Editing a nanobody against a four helix bundle protein

A lysine on one helix of the target, a four helix bundle protein, stood out at the modelled site: the starting nanobody met it with an aromatic ring, a salt bridge and a backbone hydrogen bond.

Target sequence: MHNFKELKVWLQGISLSRLIFEITKAFPSEHKFSLDSQMFRSAISIPSNIAEGCSRKSEKDFRRFLDIALGSSFELETQIIIAKEVDLVTQEQYSELIYKTAEIQKMLNGLIKCLNS

Starting binder: EVQLVESGGGLVQPGGSLRLSCAASGFKLKMFYMSWVRQAPGKGLEWIGRIEYDGSTKYNPSLESLVTISRDNSKNTLYLQMNSLRAEDTATYYCAREVAGDNDDSIDGLAYWGQGTTVTVSS

Computed backbone of the complex, before any changes:
């Protein structure tokens, strides 16, 4: 039984998405429709693809969606780095976002690895 | 329905070793972080350690040299190997499935507990 709401990696994806929303909400208005939108889209794609993977009958299909989620996490990490480079996030915010993103990447890699036959 | 059934407990002499098993049904172990927890008579719950998606393990630092957690995904079974057992290791041992929480040595994110298996270390 693959109830996606019980998966730790999905719950952490939801938590990261909420944190991204809260931090980007404080971006100056000139960035509201650019980087903040891109970051939130990348963040929500992570738990969304995990959940969609849980609907699939085969482990191969599930793994495919976890690969997509991992790709979204790399996209988000890049956007977090850009946000720091242009001073849109504090050092403290940057450190927290990078840590949480890395933890999710570790979890996704671990699941992908254990689903390889 | 999620079920966890611990076994392998019993009486063991000081200095001995014991391997506990936790048979899971209703879910695949590899999809969840799984923990071992113990409760000595009259004491609170003590987190022993967990096994993560990739098979790597994290342990309570005070127990790290005494325990090894492993799993067999084909048998859907979690294991706790305990060595050099002492009287203070007398406890009921539980396996539990993590649902939420961080990657710390915390029991707050544990759901679905087994009924436990009792280990008594005595001469």
């Amino acid at each position: 039984m693959h109830n996606f709401k019980e998966l730790k990696v999905w719950l952490q994806g939801i938590s990261l998405s909420r944190l991204i929303f809260e931090i980007t909400k404080a971006f100056p208005s000139e960035h509201k429709f650019s980087l903040d939108s891109q970051m939130f889209r990348s963040a929500i794609s992570i738990p969304s693809n995990i959940a969609e993977g849980c609907s699939r009958k085969s482990e191969k299909d599930f793994r495919r969606f976890l690969d997509i989620a991992l790709g979204s996490s790399f996209e988000l990490e890049t956007q977090i780095i850009i946000a720091k480079e242009v001073d849109l996030v504090t050092q403290e915010q940057y450190s927290e976002l990078i840590y949480k993103t890395a933890e999710i990447q570790k979890m996704l890699n671990g699941l992908i690895k254990c689903l390889n036959s | 329905e999620v079920q966890l059934v611990e076994s392998g407990g019993g009486l063991v002499q000081p200095g001995g070793s014991l391997r506990l098993s936790c048979a899971a049904s209703g879910f695949k172990l590899k999809m969840f972080y799984m923990s071992w927890v113990r409760q000595a008579p009259g004491k609170g719950l003590e987190w022993i350690g967990r096994i993560e998606y990739d098979g790597s393990t994290k342990y309570n630092p005070s127990l790290e040299s005494l325990v090894t957690i492993s799993r067999d995904n084909s048998k859907n079974t979690l294991y706790l190997q305990m060595n050099s057992l002492r009287a203070e290791d007398t406890a009921t041992y539980y396996c539990a499935r993590e649902v939420a929480g961080d990657n710390d040595d915390s029991i707050d994110g544990l759901a679905y507990w087994g009924q436990g298996t009792t280990v008594t270390v005595s001469s």

Residues are numbered sequentially along each chain, not by an antibody scheme. All structures and binding changes were computed, and none was confirmed by measurement. Each design was made from, and compared with, the best so far, called the parent.

1. The predicted effect of K28P and A100F on target engagement was negligible, and the parent stayed. In CDR1, Pro28 gave up the salt bridge to target Glu59, while in CDR3, Phe100 packed against target Leu11, which alanine had only grazed. Binder Met31 also lost target Leu111. Gain and losses may have cancelled.

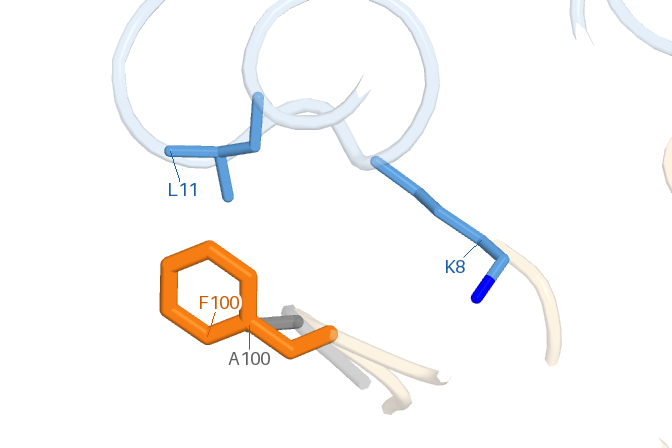
A100F beside target Lys8 and Leu11, with the old side chain gray, the new one orange and target residues blue. These views use one predicted model apiece and draw its polar contacts as dashes; a bond that most other predictions lack is treated as absent in the text.

2. Modelling E98D suggested poorer binding, and the edit was dropped. Asp98 kept the salt bridge that glutamate had made with target Lys8 and also packed against it. No lost contact explained the decline, though the shorter side chain may have held the charge less favorably.

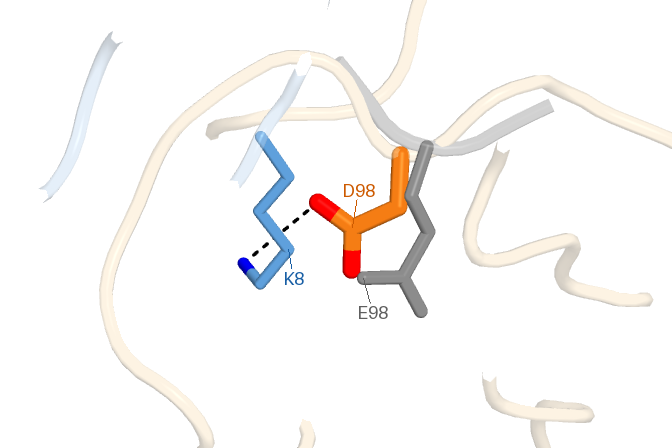
E98D beside target Lys8.

3. The computed affinity conferred by Y33F, E52N and N103D trailed the parent's by a wide margin. Binder Tyr33 had rested against target Lys8, Glu52 had paired with target Lys106, and Asn103 had made no lasting contact. The design could not be placed reliably on the target, and no single edit could be blamed.

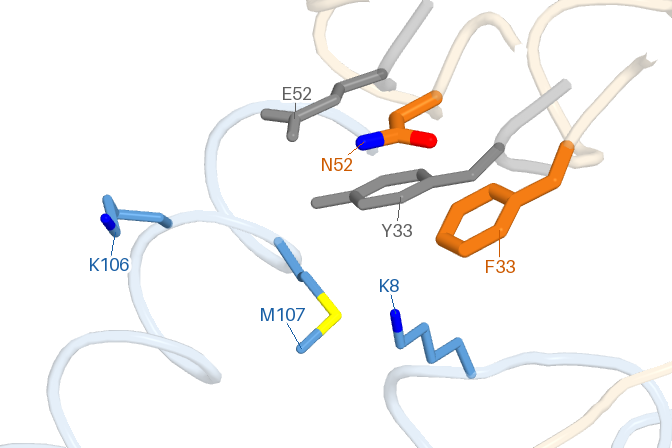
Y33F and E52N with target Lys8, Lys106 and Met107.

4. The binder with M31L and V99I was expected to bind about as avidly as the parent, which was retained. Leu31 kept target His2 and Phe62 but lost Leu7 and Leu111. Ile99 no longer leaned on target Glu6, and binder Tyr53 stopped packing against target Val9. New packing of binder Ala100 on target Leu11 may have partly compensated.

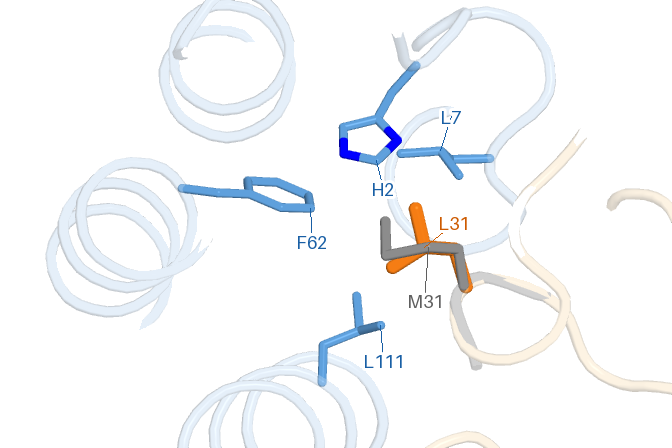
M31L among target His2, Leu7, Phe62 and Leu111.

5. The design carrying Y33L, E52K and D102R greatly underperformed the parent in predicted binding and gave no trustworthy pose. It removed the ring against target Lys8, reversed the charge facing target Lys106, and replaced an aspartate that had brushed target Gln12. Lost packing and charge repulsion were both plausible causes, but were not separated.

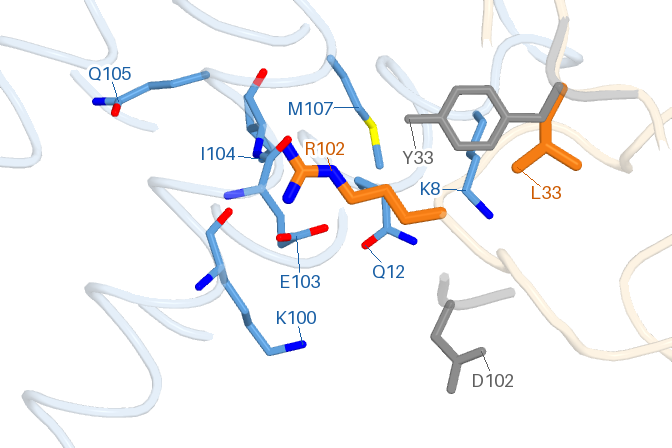
D102R and Y33L laid onto the parent's pose, with target residues including Lys8, Gln12 and Met107.

6. Carrying Y53H and K58Q, the binder was impaired in modelled binding. In CDR2, His53 still covered target Met107, Gly110 and Leu111, but lost tyrosine's packing and backbone hydrogen bond with target Val9. Binder Met31 also lost target Leu7, Gly101 lost its bond to target Lys8, and binder Arg50 ended up near that lysine. These costs apparently outweighed any relief from removing the positive charge of Lys58 beside target Lys106.

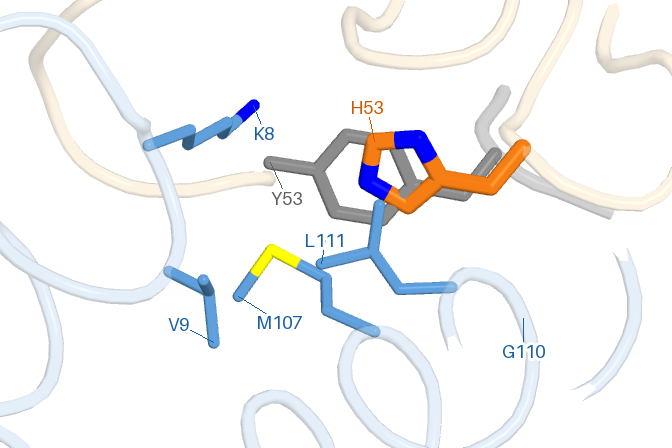
Y53H with target Lys8, Val9, Met107, Gly110 and Leu111.

7. G26E and D102G left predicted target engagement comparable to the parent's and were not kept. Position 26 made no stable contact either way. Gly102 took over the backbone hydrogen bond to target Lys8 from binder Gly101, which also released target Gln12. Binder Asp104 gained a salt bridge to the same lysine and Ala100 settled on target Leu11, suggesting an even exchange.

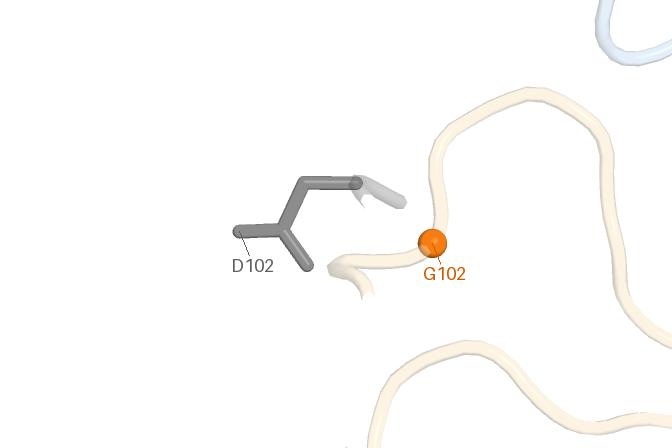
D102G with the parent laid onto the new pose and no target residue near enough to draw.

8. Modelling V99S, A100F and G101S suggested better binding, and this design became the parent. Phe100 lay across target Leu11, Gln12 and Ser15, a stretch of helix that alanine had hardly reached. Ser99 gave up packing on target Glu6, Ser101 lost the backbone bonds to target Lys8 and Gln12, and binder Met31 left target His2. Burial of the ring plausibly helped, but A100F had also appeared in design 1 without net gain, so the serines may have mattered in seating it.

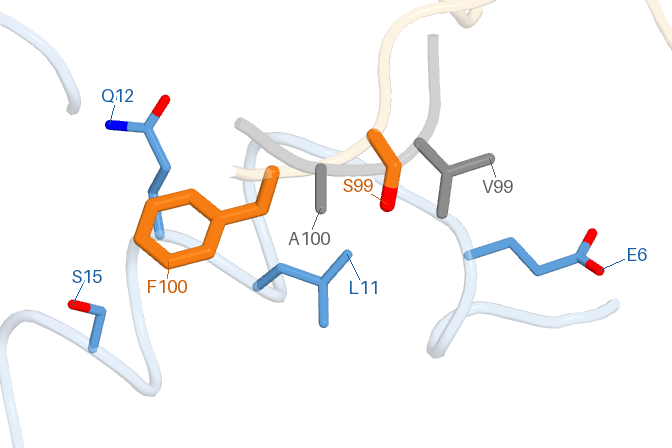
A100F and V99S with target Glu6, Leu11, Gln12 and Ser15.

9. The predicted affinity conferred by M31F and E98Q fell below that of the new parent. Phe31 exchanged target Leu7 for His2 and Leu115. Neutral Gln98 lost the salt bridge to target Lys8, although binder Asp104 formed one, and Phe100 slipped off target Gln12 and Ser15. Together with design 2, this hinted that glutamate suited position 98, though M31F could have contributed.

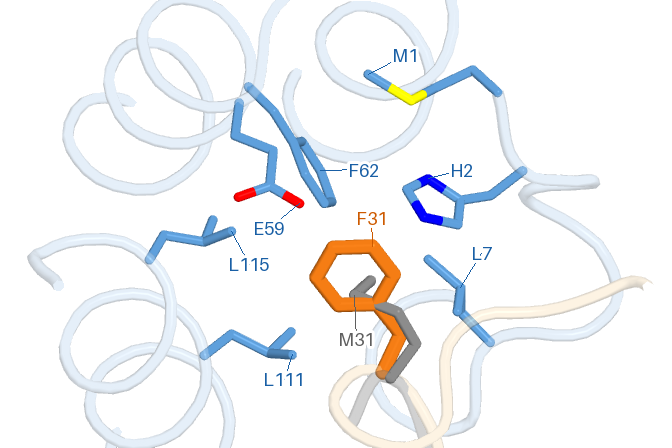
M31F among target residues including His2, Leu7, Phe62, Leu111 and Leu115.

10. The binder with K28V and F32R was expected to bind far less avidly than the parent. Lys28 by now only skimmed target Glu59, so valine removed little contact. Arg32 gained a salt bridge and a backbone hydrogen bond with target Glu6 but abandoned target Leu7, and binder Tyr53 lost its packing on target Val9. The polar bonds seemingly could not replace the nonpolar cover of Phe32.

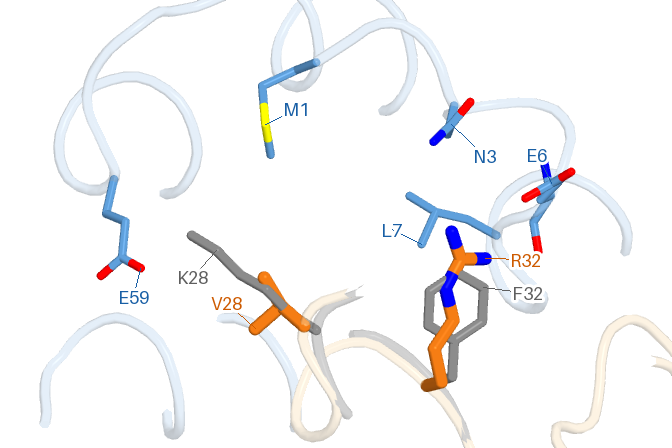
F32R and K28V with target residues including Glu6, Leu7 and Glu59.

11. The design carrying E52Q and S106P outperformed the parent in computed binding and replaced it. Gln52 lost the salt bridge to target Lys106, and binder position 106 had no persistent contact as serine or proline. The contacts did not explain the gain. Proline might have stiffened CDR3, but neither edit was tested alone.

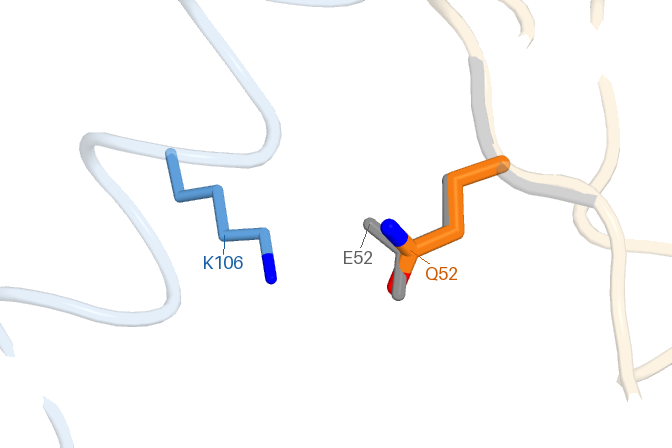
E52Q beside target Lys106.

12. Carrying Y33M, the binder was severely impaired in predicted binding. Tyr33 had packed against target Lys8 and Met107, and with methionine no dependable pose emerged. This lone edit suggested that a flexible chain could not stand in for the flat phenol ring. Losing Tyr33 may also have sunk designs 3 and 5.

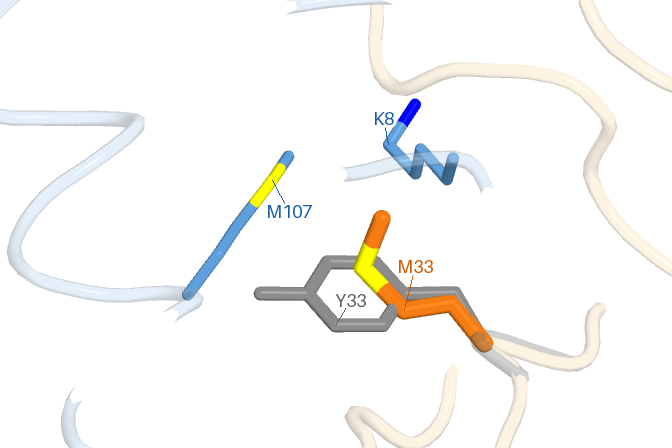
Y33M laid onto the parent's pose, with target Lys8 and Met107.

13. K28H and F32L sharply reduced modelled target engagement, leaving the binder's placement uncertain. The parent's Lys28 had scarcely reached target Glu59, whereas Phe32 had covered target Glu6 and Leu7. As in design 10, loss of the ring seemed the likelier cause, although position 28 changed both times.

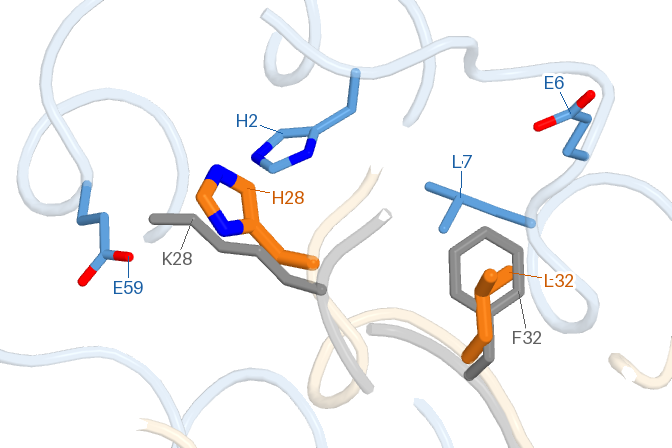
F32L and K28H with target His2, Glu6, Leu7 and Glu59.

14. Modelling K30L, M31Y and F100I suggested much poorer binding, with no reliable pose. Leu30 could not replace lysine's salt bridge to target Glu59. Tyr31 put a larger, more polar group where methionine had fitted among target Leu7, Phe62 and Leu111, and Ile100 removed the ring over target Leu11. Any of these could have contributed.

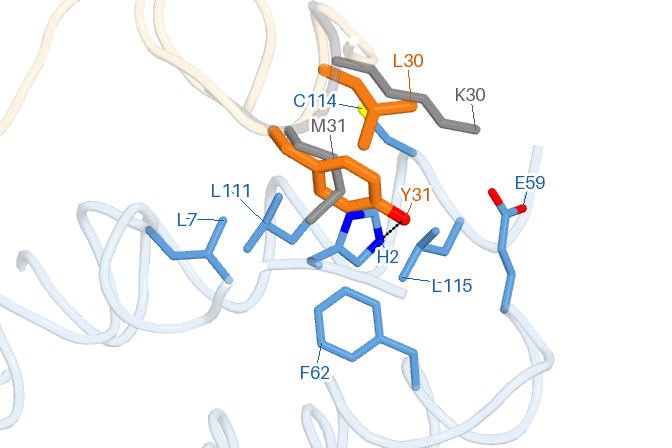
M31Y and K30L with target residues including Leu7, Glu59, Phe62, Leu111 and Cys114.

15. The predicted affinity conferred by K58E exceeded the parent's, and the edit was carried forward. Lys58 had made no sustained contact in the parent, whereas Glu58 formed a salt bridge with target Lys106, and binder Gln52 gained a hydrogen bond to the same residue. Complementing that positive charge was the likely benefit.

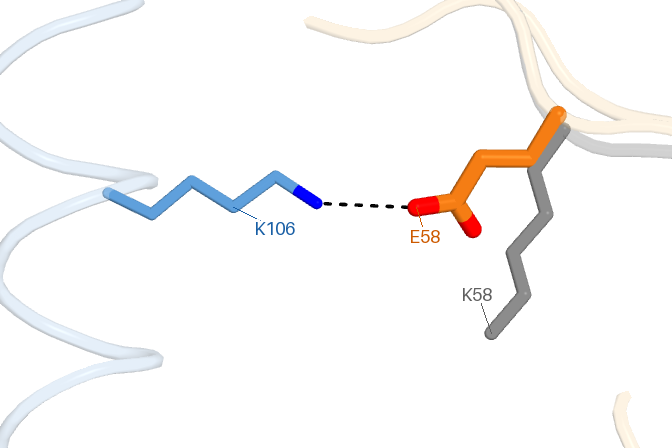
K58E beside target Lys106.

16. The binder with F100Y was expected to bind about as avidly as the parent, which stayed. Tyr100 preserved the packing on target Leu11, Gln12 and Ser15 and added a hydrogen bond to that serine. The bond may only have repaid the cost of taking the hydroxyl out of water.

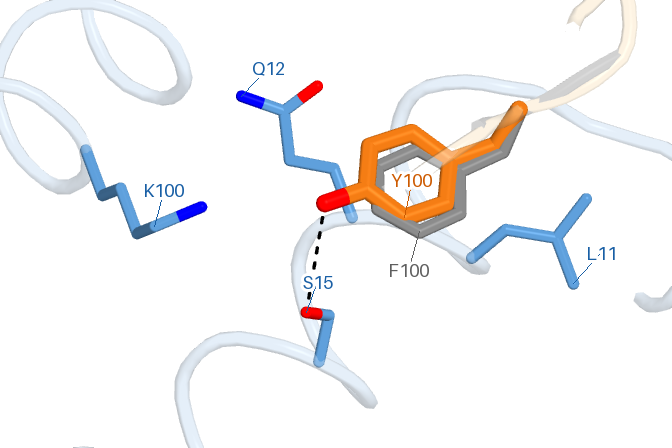
F100Y with target Leu11, Gln12, Ser15 and Lys100.

Design 15 was the best overall, carrying E52Q, K58E, V99S, A100F, G101S and S106P. Its interface was modelled with confidence, and its predicted binding was far better than the starting binder's.

Final binder: EVQLVESGGGLVQPGGSLRLSCAASGFKLKMFYMSWVRQAPGKGLEWIGRIQYDGSTEYNPSLESLVTISRDNSKNTLYLQMNSLRAEDTATYYCARESFSDNDDPIDGLAYWGQGTTVTVSS

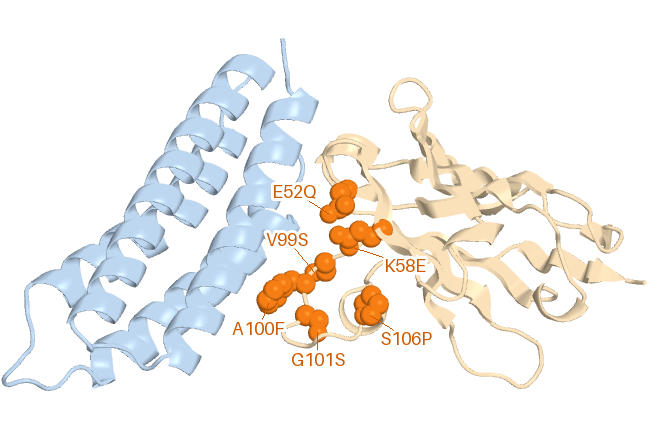
The whole final complex, with the target pale blue, the binder pale orange and side chains that differ from the start as orange spheres.

Against this target, the predictions favored aromatic packing surrounded by complementary charges. Binder Tyr33 lay against target Lys8 and Met107, Phe32 covered target Glu6 and Leu7, and Tyr53 bonded to the backbone of target Val9 while covering Met107, Gly110 and Leu111. Phenylalanine or tyrosine served about equally at binder position 100, over target Leu11, Gln12 and Ser15. Methionine at binder position 31 fitted the nonpolar patch around target Phe62, and leucine appeared tolerated.

The favored charges were glutamates at binder positions 98 and 58, facing target Lys8 and Lys106 respectively. Binder Lys30 and the unedited Arg97 paired with target Glu59 and Glu6, while the starting salt bridges from binder positions 28 and 52 appeared dispensable. The predictions argued most directly against methionine in place of Tyr33 and against shortening Glu98. Combined edits also cautioned against other replacements of Tyr33, removing the rings at 32 or 100, histidine at 53, and a positive charge facing target Lys106. An added hydrogen bond or salt bridge did not by itself ensure better predicted binding.